The starting design is a 63-residue minibinder with three helices, set against a bacterial DUF4145 domain-containing protein. All structures and binding outcomes here come from computation, and none has been measured.

Target sequence: MTPFVEIERGLKNSFDGKLVDELLAAYNEAKRNFYLGGLRLSAVEGGRFCEAAFRMLEQAMSGSFTPIGTQLRTEKIITALAQSTQLSESVRIHIPRALRVVYDIRNKRDTAHLGDGIDPNEQDATFVSSTLDWILAEFVRLHHGVSANQAQRIIGNLVARRAPTVEDFAGFLKVLRTDLQVSDRILLLLYERGAERASFEQLSSWVHPKMRRNLRRTLDQLEHDRAFIHSEAAAFQITKSGIQEVERKKLHDALQA

Starting binder sequence: EKDWIEILLETFPGDKDDEFLSSLLKFNARFHKRNGRKKFLESLIQQAKDNGYDKIAEALEKI

Predicted structure:
Amino acid sequence: MTPFVEIERGLKNSFDGKLVDELLAAYNEAKRNFYLGGLRLSAVEGGRFCEAAFRMLEQAMSGSFTPIGTQLRTEKIITALAQSTQLSESVRIHIPRALRVVYDIRNKRDTAHLGDGIDPNEQDATFVSSTLDWILAEFVRLHHGVSANQAQRIIGNLVARRAPTVEDFAGFLKVLRTDLQVSDRILLLLYERGAERASFEQLSSWVHPKMRRNLRRTLDQLEHDRAFIHSEAAAFQITKSGIQEVERKKLHDALQA
Amino acid sequence: EKDWIEILLETFPGDKDDEFLSSLLKFNARFHKRNGRKKFLESLIQQAKDNGYDKIAEALEKI
């Protein structure tokens, strides 16, 4: 909590508040999807982050930026940044290059050709995810007045606090937060399952025996009263509304425990 | 079809000791180390060596 709030507040002192909100929301979404999507490149959505970051670079360069919702002219922005000699080398060159790397890995990588049991898709996803960390750390370094080591520590603490709140033990899912009520635990478990869904029997086995007594009632309320989950063919899946509720309540954030 | 390190080489063609590139790769290496991903960390280090980033590879070995 504290490191994320410090990052948000510091960036909003230098940049438009809506841009900062968009950057951080996209960052959190990308990190969540990276962890919950099995470390797959397709799960790491960097485009939304890059669009916010480019607008922040525009603002650093000229004091204004392409309105959110209007198509960016990214190549023109990159060219103009390189020519803006009054800006730091990171703003002019390094951040734009890192943003280009994010796009290029997603667009140009073939999944073939790492041996030794290394999944190239997972390698690429991890590299993209850590590149987003680097970009955020560099914005913090440049716009909070802190050293590179301090920025790296701040982002490192943020990444550590984004560690998974559900752990998989060979198909058994364990909620690691100890402060959640049963409905929030179920929602978090289904958030972790995503498109794979979970049966009643799976959910029952993944919760404490004392919570099983009311499990059907809890599932009925989550589906029919709140529309946070959907049941079909004896299995349950989180809805888009349920995903938004997990994020709103920060159930997926280990720091809330 | 390009390797992620070939993409980096196109981005940083002149300086294999670049502090920015080293910092970027350290973020990736720290993730692998923190999560017990020894094969991925070893692969990253070897790819840096294979592409002539010897000083960066040494720095990654010390993570």

The binder's first helix lies across the target's Val101, Ile105 and Phe127. Its second runs from the target's His94 and Trp134 toward Phe34 and Tyr35, and its third meets the stretch around Ile118 and Glu122. Each variant makes one mutation in the running best, which at first is this design.

## Ser23His

The binder's Ser23, in the second helix, hydrogen-bonds to the target's Trp134. Is binding preserved in the Ser23His variant?

No, it is predicted to fall. Histidine only grazes Trp134, and the binder's Arg30 loses its hydrogen bond to the target's Gln152. The larger ring probably cannot place a polar atom where the compact serine does.

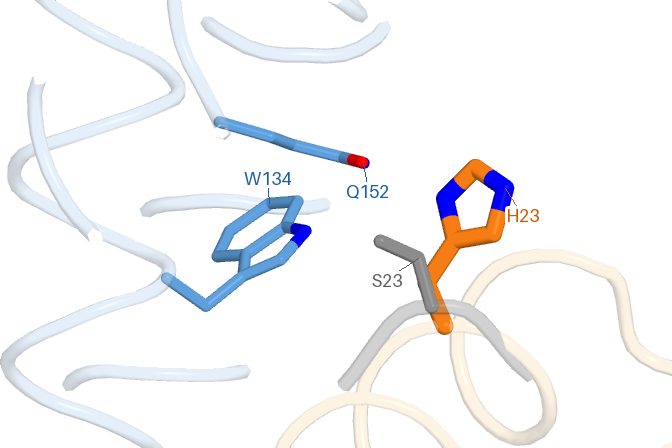
Ser23His beside the target's Trp134 and Gln152, with the old side chain in gray, the new one in orange and target residues in blue. These views use one predicted model apiece and draw its polar contacts as dashes; only those that persist from model to model count as bonds in the text.

## Leu24Ser

Next door, the binder's Leu24 rests against the target's Phe127, Thr131 and Trp134. Is Leu24Ser positive, negative or null for affinity?

Strongly negative, by prediction. The variant has no reliable pose, so its contacts cannot be read. A small polar side chain would likely leave this largely hydrophobic patch uncovered.

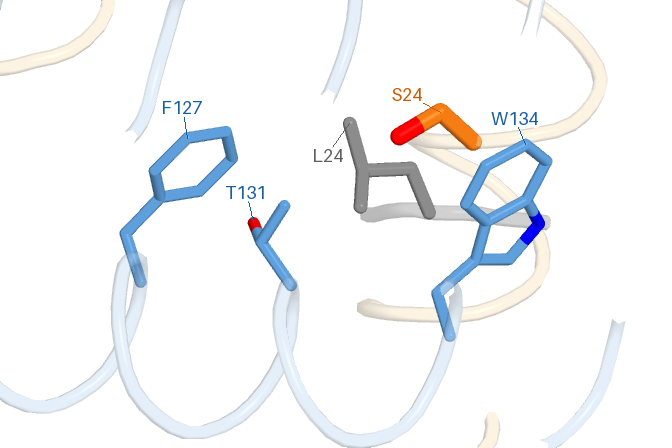
Leu24Ser with the target's Phe127, Thr131 and Trp134.

## Asp3Gln

The binder's Asp3, in the opening loop, just brushes the target's Arg109. Asp3Gln removes its charge and adds length: keep or toss?

Either would do, as predicted binding hardly moves. Glutamine reaches the target's Leu114, but this contact at the rim seems to count for little. Asp3 stays.

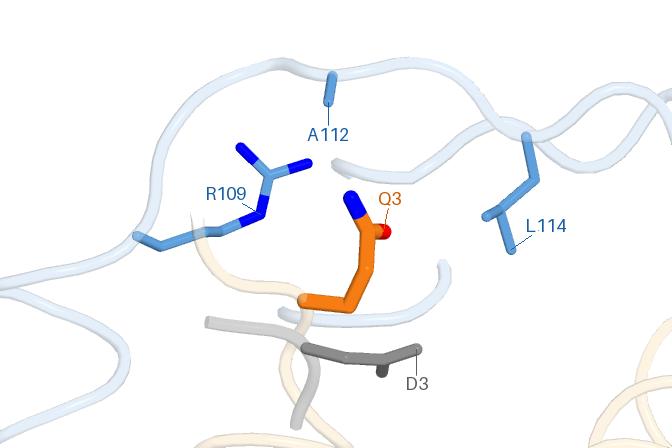
Asp3Gln near the target's Arg109, Ala112 and Leu114.

## Leu24Tyr

Leu24Tyr puts an aromatic ring where the binder's leucine meets the target's Phe127, Thr131 and Trp134. What is the expected outcome?

Probably diminished binding. Again no dependable pose emerges. Since serine also fares poorly, the site may need a nonpolar side chain of a particular size, with tyrosine too bulky or too polar.

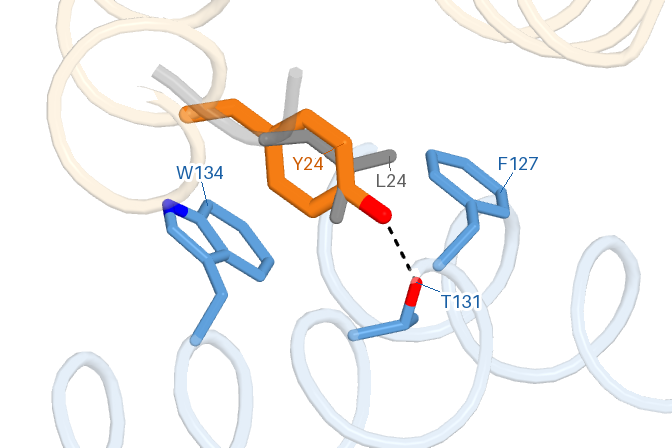
Leu24Tyr and the target's Phe127, Thr131 and Trp134.

## Phe31Tyr

Farther along the second helix, the binder's Phe31 sits against the target's Phe34, Tyr35 and Thr126. Is Phe31Tyr, which adds a hydroxyl, worth it?

Probably not; binding is predicted to fall. Tyrosine keeps the same neighbors but finds no hydrogen bond, so its hydroxyl may lose water without compensation. Elsewhere, the target's Lys108 gains a salt bridge with the binder's Glu10 but also comes near the like-charged Lys2.

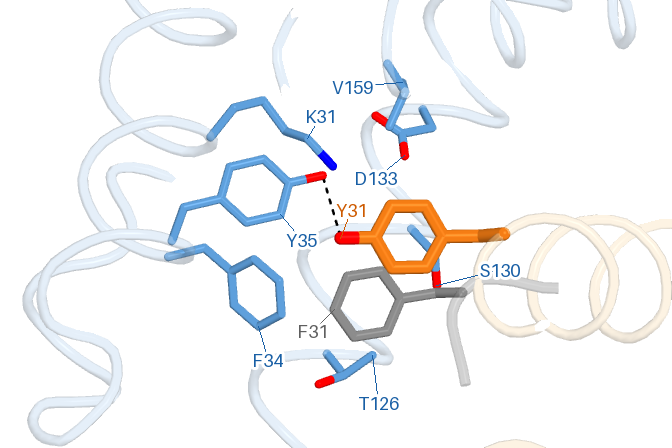
Phe31Tyr among the target's Phe34, Tyr35 and Thr126.

## Leu44Ala

The binder's Leu44, in the third helix, makes no consistent contact with the target. Does Leu44Ala strengthen, weaken or preserve binding?

Weakens it, by this estimate, and the pose becomes uncertain. Target contacts cannot explain that. Leucine may help hold the binder's helices together, a job that the much smaller alanine would do poorly.

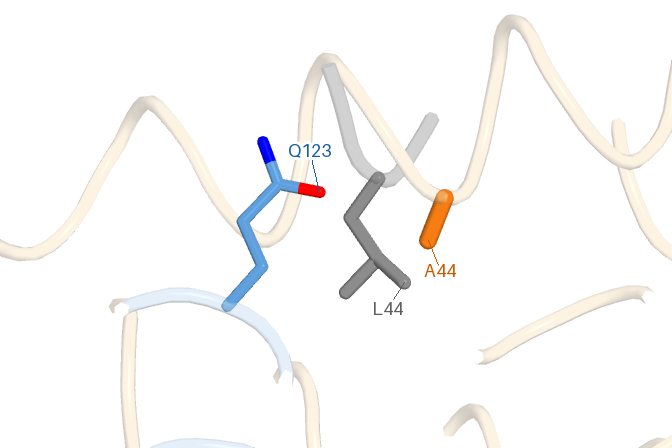
Leu44Ala, with the target's Gln123 drawn.

## Phe27His

The binder's Phe27, in the second helix, spreads over the target's Asp133, Trp134, Ala137, Gln152 and Ile155. Does binding hold up with Phe27His?

No, the prediction is weaker binding. Histidine touches the target's Ser130 and Asp133 and hydrogen-bonds to the Ser130 backbone, but gives up the other neighbors. The binder's Arg30 also loses its bond to Gln152. The new hydrogen bond apparently cannot replace the broad coverage of a larger, more hydrophobic ring.

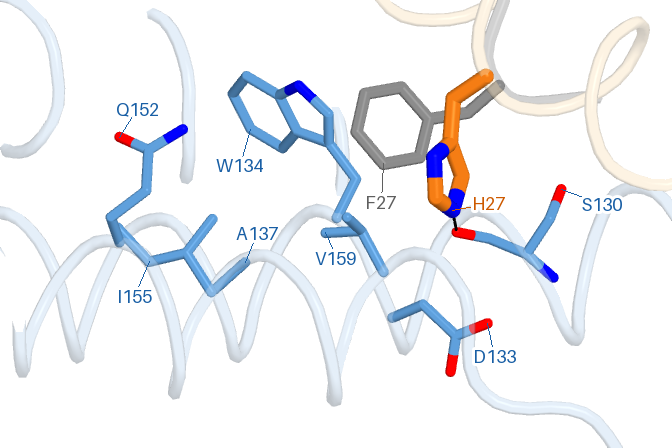
Phe27His with the target's Ser130, Asp133, Trp134, Ala137, Gln152 and Ile155.

## Ile5Leu

The binder's Ile5, in the first helix, has no lasting contact with the target. Would you rate Ile5Leu positive, negative or null for affinity?

Positive, most likely, and this variant becomes the running best. Leucine makes no lasting contact either. The binder's Thr11 picks up the target's Arg100, while Trp4 and Phe27 slip off the target's Ile105 and Ile155, respectively. These shifts offer no clear explanation. Leucine generally favors helices more than isoleucine does, so it may steady the fold.

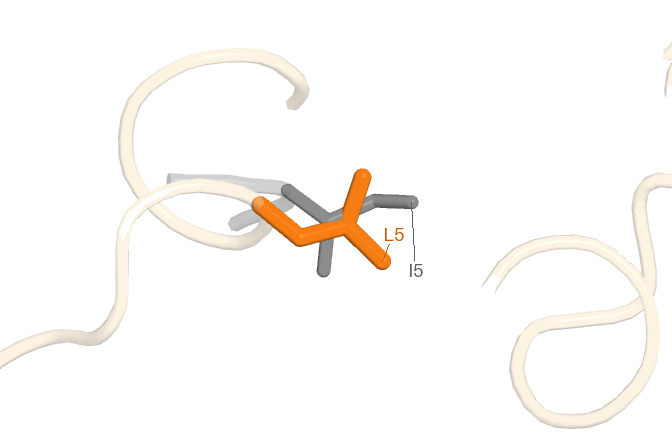
Ile5Leu, with no target residue close enough to draw.

## Lys39Leu

In the running best, the binder's Lys39, on the third helix, only skims the target's Ile118. For binding, is Lys39Leu one to keep or toss?

Either; the computed binding is about the same. Leucine also just skims Ile118, probably too lightly for its hydrophobic character to matter. Lys39 stays.

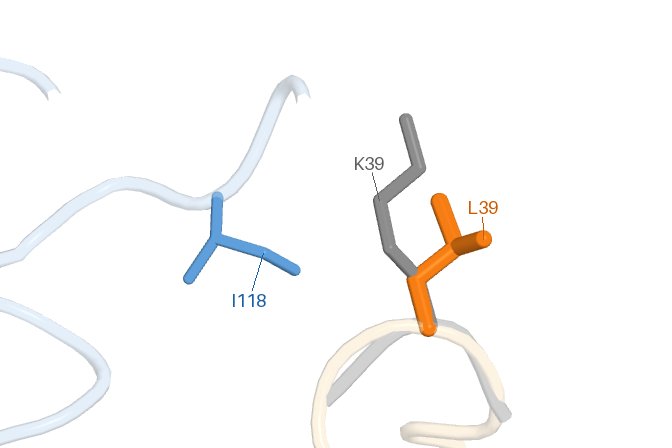
Lys39Leu near the target's Ile118, with the old binder overlaid on the new pose.

## Phe40Tyr

The binder's neighboring Phe40 lies against the target's Ile118, Glu122 and Gln123. What should we expect from Phe40Tyr?

Probably improved binding, and it joins Ile5Leu in the running best. Tyrosine keeps that packing and adds hydrogen bonds to the target's Glu122 and the backbone of Asp119. The binder's Asn28 also gains bonds to the target's Gln123 and the backbone of Thr126. Unlike at position 31, the added hydroxyl finds partners, which likely accounts for the gain.

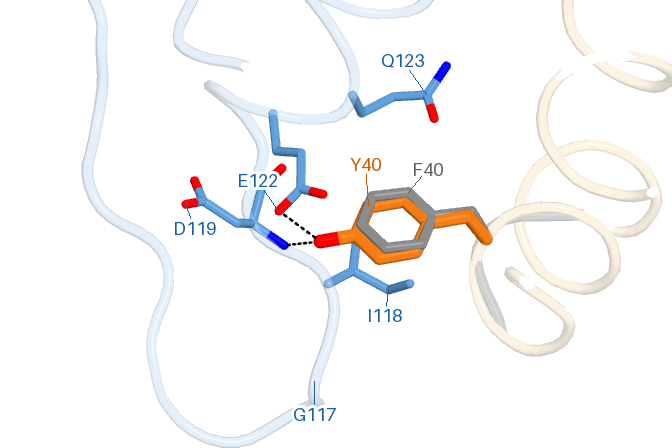
Phe40Tyr with the target's Ile118, Asp119, Glu122 and Gln123.

## Leu24Val

The binder's Leu24 still touches the target's Phe127, Thr131 and Trp134. Leu24Val keeps it nonpolar but shortens it. Is that worthwhile?

Probably not, as a drop in binding is predicted. Valine reaches Phe127 and Trp134 but misses Thr131, and the binder's Asn28 and His32 lose hydrogen bonds to the target. With smaller, larger and polar replacements all falling short, leucine seems to offer the best fit among those tried.

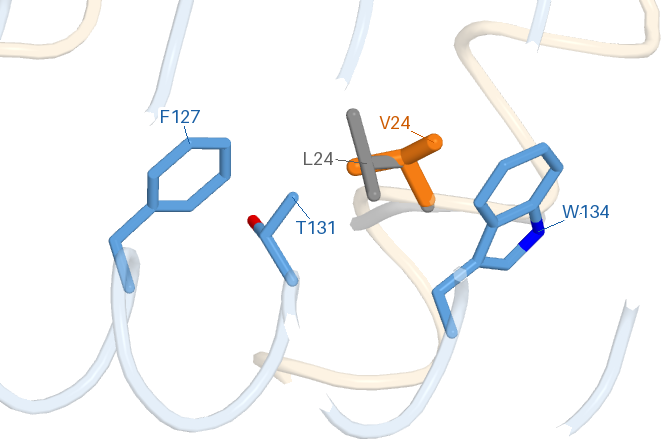
Leu24Val against the target's Phe127, Thr131 and Trp134.

## Phe20Met

The binder's Phe20, early in the second helix, leans on the target's His94 and Trp134. At a best estimate, does Phe20Met strengthen, weaken or preserve binding?

Strengthens it, by this estimate, so the mutation is carried forward with Ile5Leu and Phe40Tyr. Methionine keeps both neighbors. The binder's Phe12 now reaches the target's Val101 and Arg30 settles against Gln152, though Leu24 leaves the target's Phe127. A flexible side chain may let the binder seat itself better than a rigid ring allows.

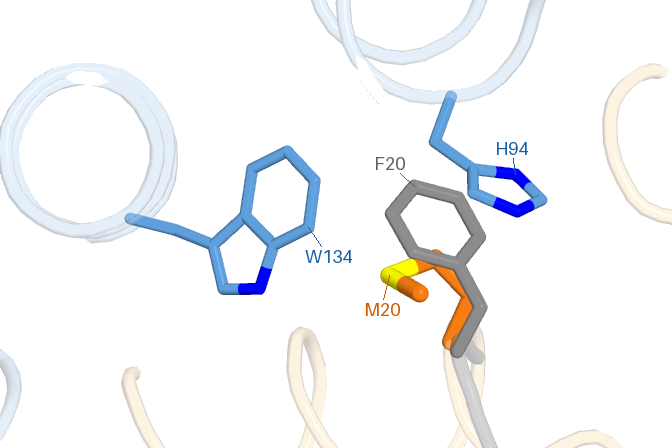
Phe20Met beside the target's His94 and Trp134.

## Ile7Lys

In the first helix, the binder's Ile7 nestles among the target's Val101, Asp104, Ile105 and Lys108. Is binding preserved with Ile7Lys?

No, a large loss is predicted. Lysine holds no steady contact, even with the oppositely charged Asp104, and the binder's Asn28 and His32 lose their bonds to the target's Gln123. The site probably depends on nonpolar packing, and Lys108 may also repel the new charge.

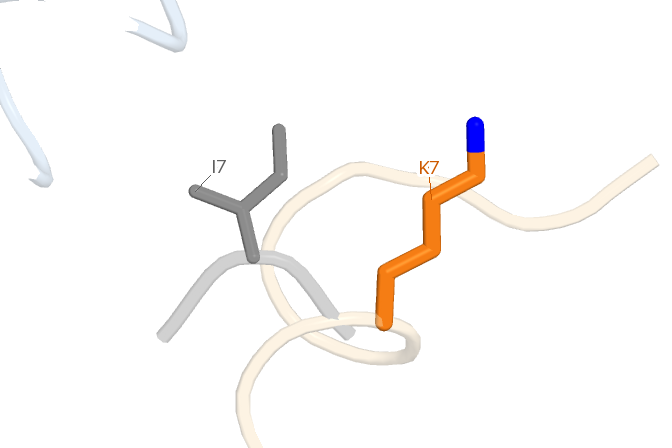
Ile7Lys, with the old binder overlaid on the new pose and no target residue near enough to draw.

## Glu1Ser

At the binder's tip, Glu1 now makes only glancing contact with the target's Arg109 and Asp110. Is Glu1Ser positive, negative or null for affinity?

Negative, most likely, so Glu1 stays. Serine brushes only Asp110, and farther away the binder's Asn28 loses hydrogen bonds to the target's Gln123 and Thr126. A weak attraction to Arg109 may be lost, but such faint contacts do not really explain the result.

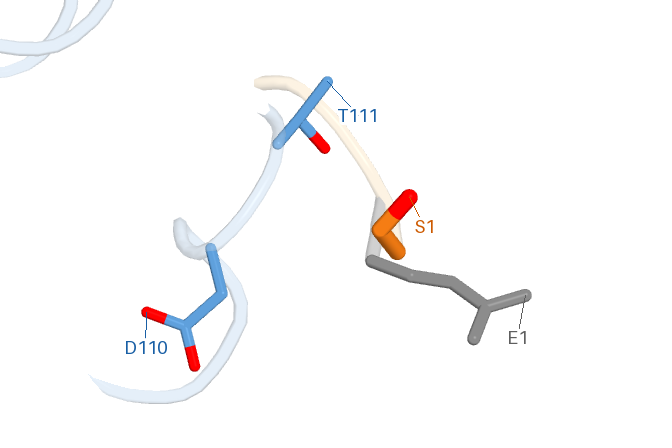
Glu1Ser near the target's Asp110 and Thr111.

## Trp4Leu

The binder's Trp4, in the first helix, spans the target's Ile105, Gln123 and Phe127. Keep or toss Trp4Leu?

Toss; modelled binding worsens. Leucine retains Gln123 and Phe127 but misses Ile105, and the binder's Ile7 shifts from the target's Asp104 and Ile105 toward Arg109. Tryptophan's wide ring probably bridges the site and keeps this helix in position.

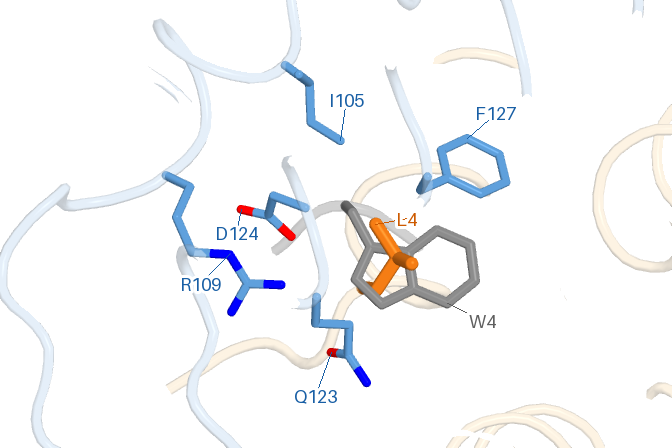
Trp4Leu with the target's Ile105, Arg109, Gln123 and Phe127.

## Phe27Tyr

The binder's Phe27 now covers the target's Asp133, Trp134, Ala137 and Gln152. What is the expected outcome of Phe27Tyr?

Probably unchanged binding, so phenylalanine stays. Tyrosine keeps the same contacts and adds no hydrogen bond. Taken with the histidine variant, this suggests that the six-membered ring does the work and the hydroxyl is merely tolerated.

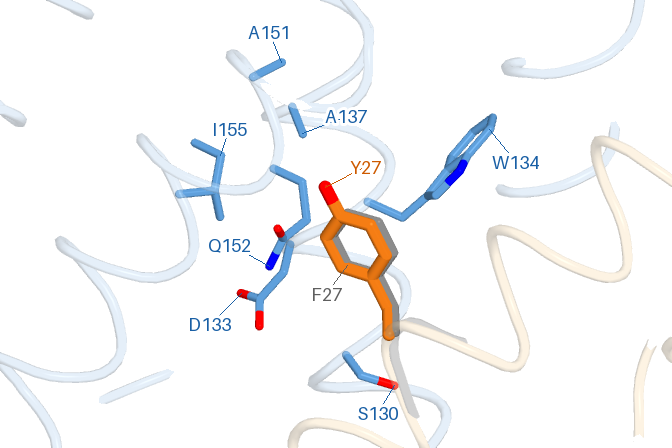
Phe27Tyr with the target's Asp133, Trp134, Ala137 and Gln152.

## The final design and what the target wants

The best design overall combines Ile5Leu, Phe20Met and Phe40Tyr. It is predicted to bind far better than the start, with a confidently modelled interface.

Final binder sequence: EKDWLEILLETFPGDKDDEMLSSLLKFNARFHKRNGRKKYLESLIQQAKDNGYDKIAEALEKI

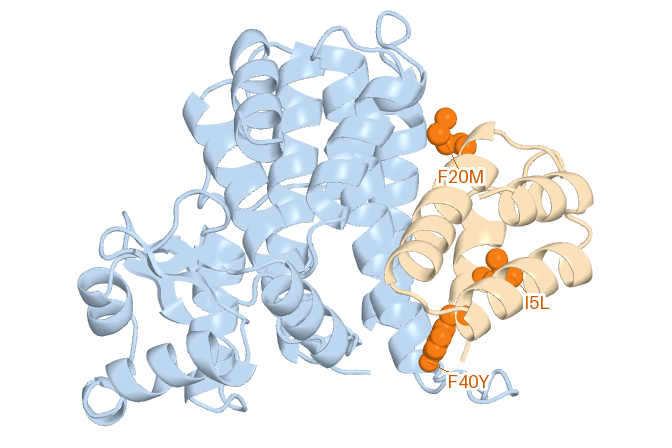
The final complex, with the target in pale blue, the binder in pale orange and the side chains of Ile5Leu, Phe20Met and Phe40Tyr as orange spheres.

The predictions favor well-fitted hydrophobic side chains on two target patches. Around the target's Val101, Ile105 and Phe127, the binder does best with a broad tryptophan at 4 and a nonpolar isoleucine at 7. Around the target's Trp134, it favors flexible methionine at 20, leucine at 24, and phenylalanine or tyrosine at 27.

Polar groups are favored where they have partners: serine at binder position 23 for the target's Trp134, and tyrosine at 40 for Glu122 and the Asp119 backbone. Position 31, against the target's Phe34 and Tyr35, prefers plain phenylalanine. The binder's Asn28, His32 and Arg37 add polar links to the target's Glu122, Gln123 and Thr126, though no variant tests them directly. At the margins, leucines at binder positions 5 and 44 may support the fold, glutamate beats serine at 1, and positions 3 and 39 tolerate the changes tried.

Above all, the predictions argue against lysine at 7 and serine at 24. They also disfavor resizing Leu24, shrinking Trp4 or Leu44, and putting histidine at 23 or 27.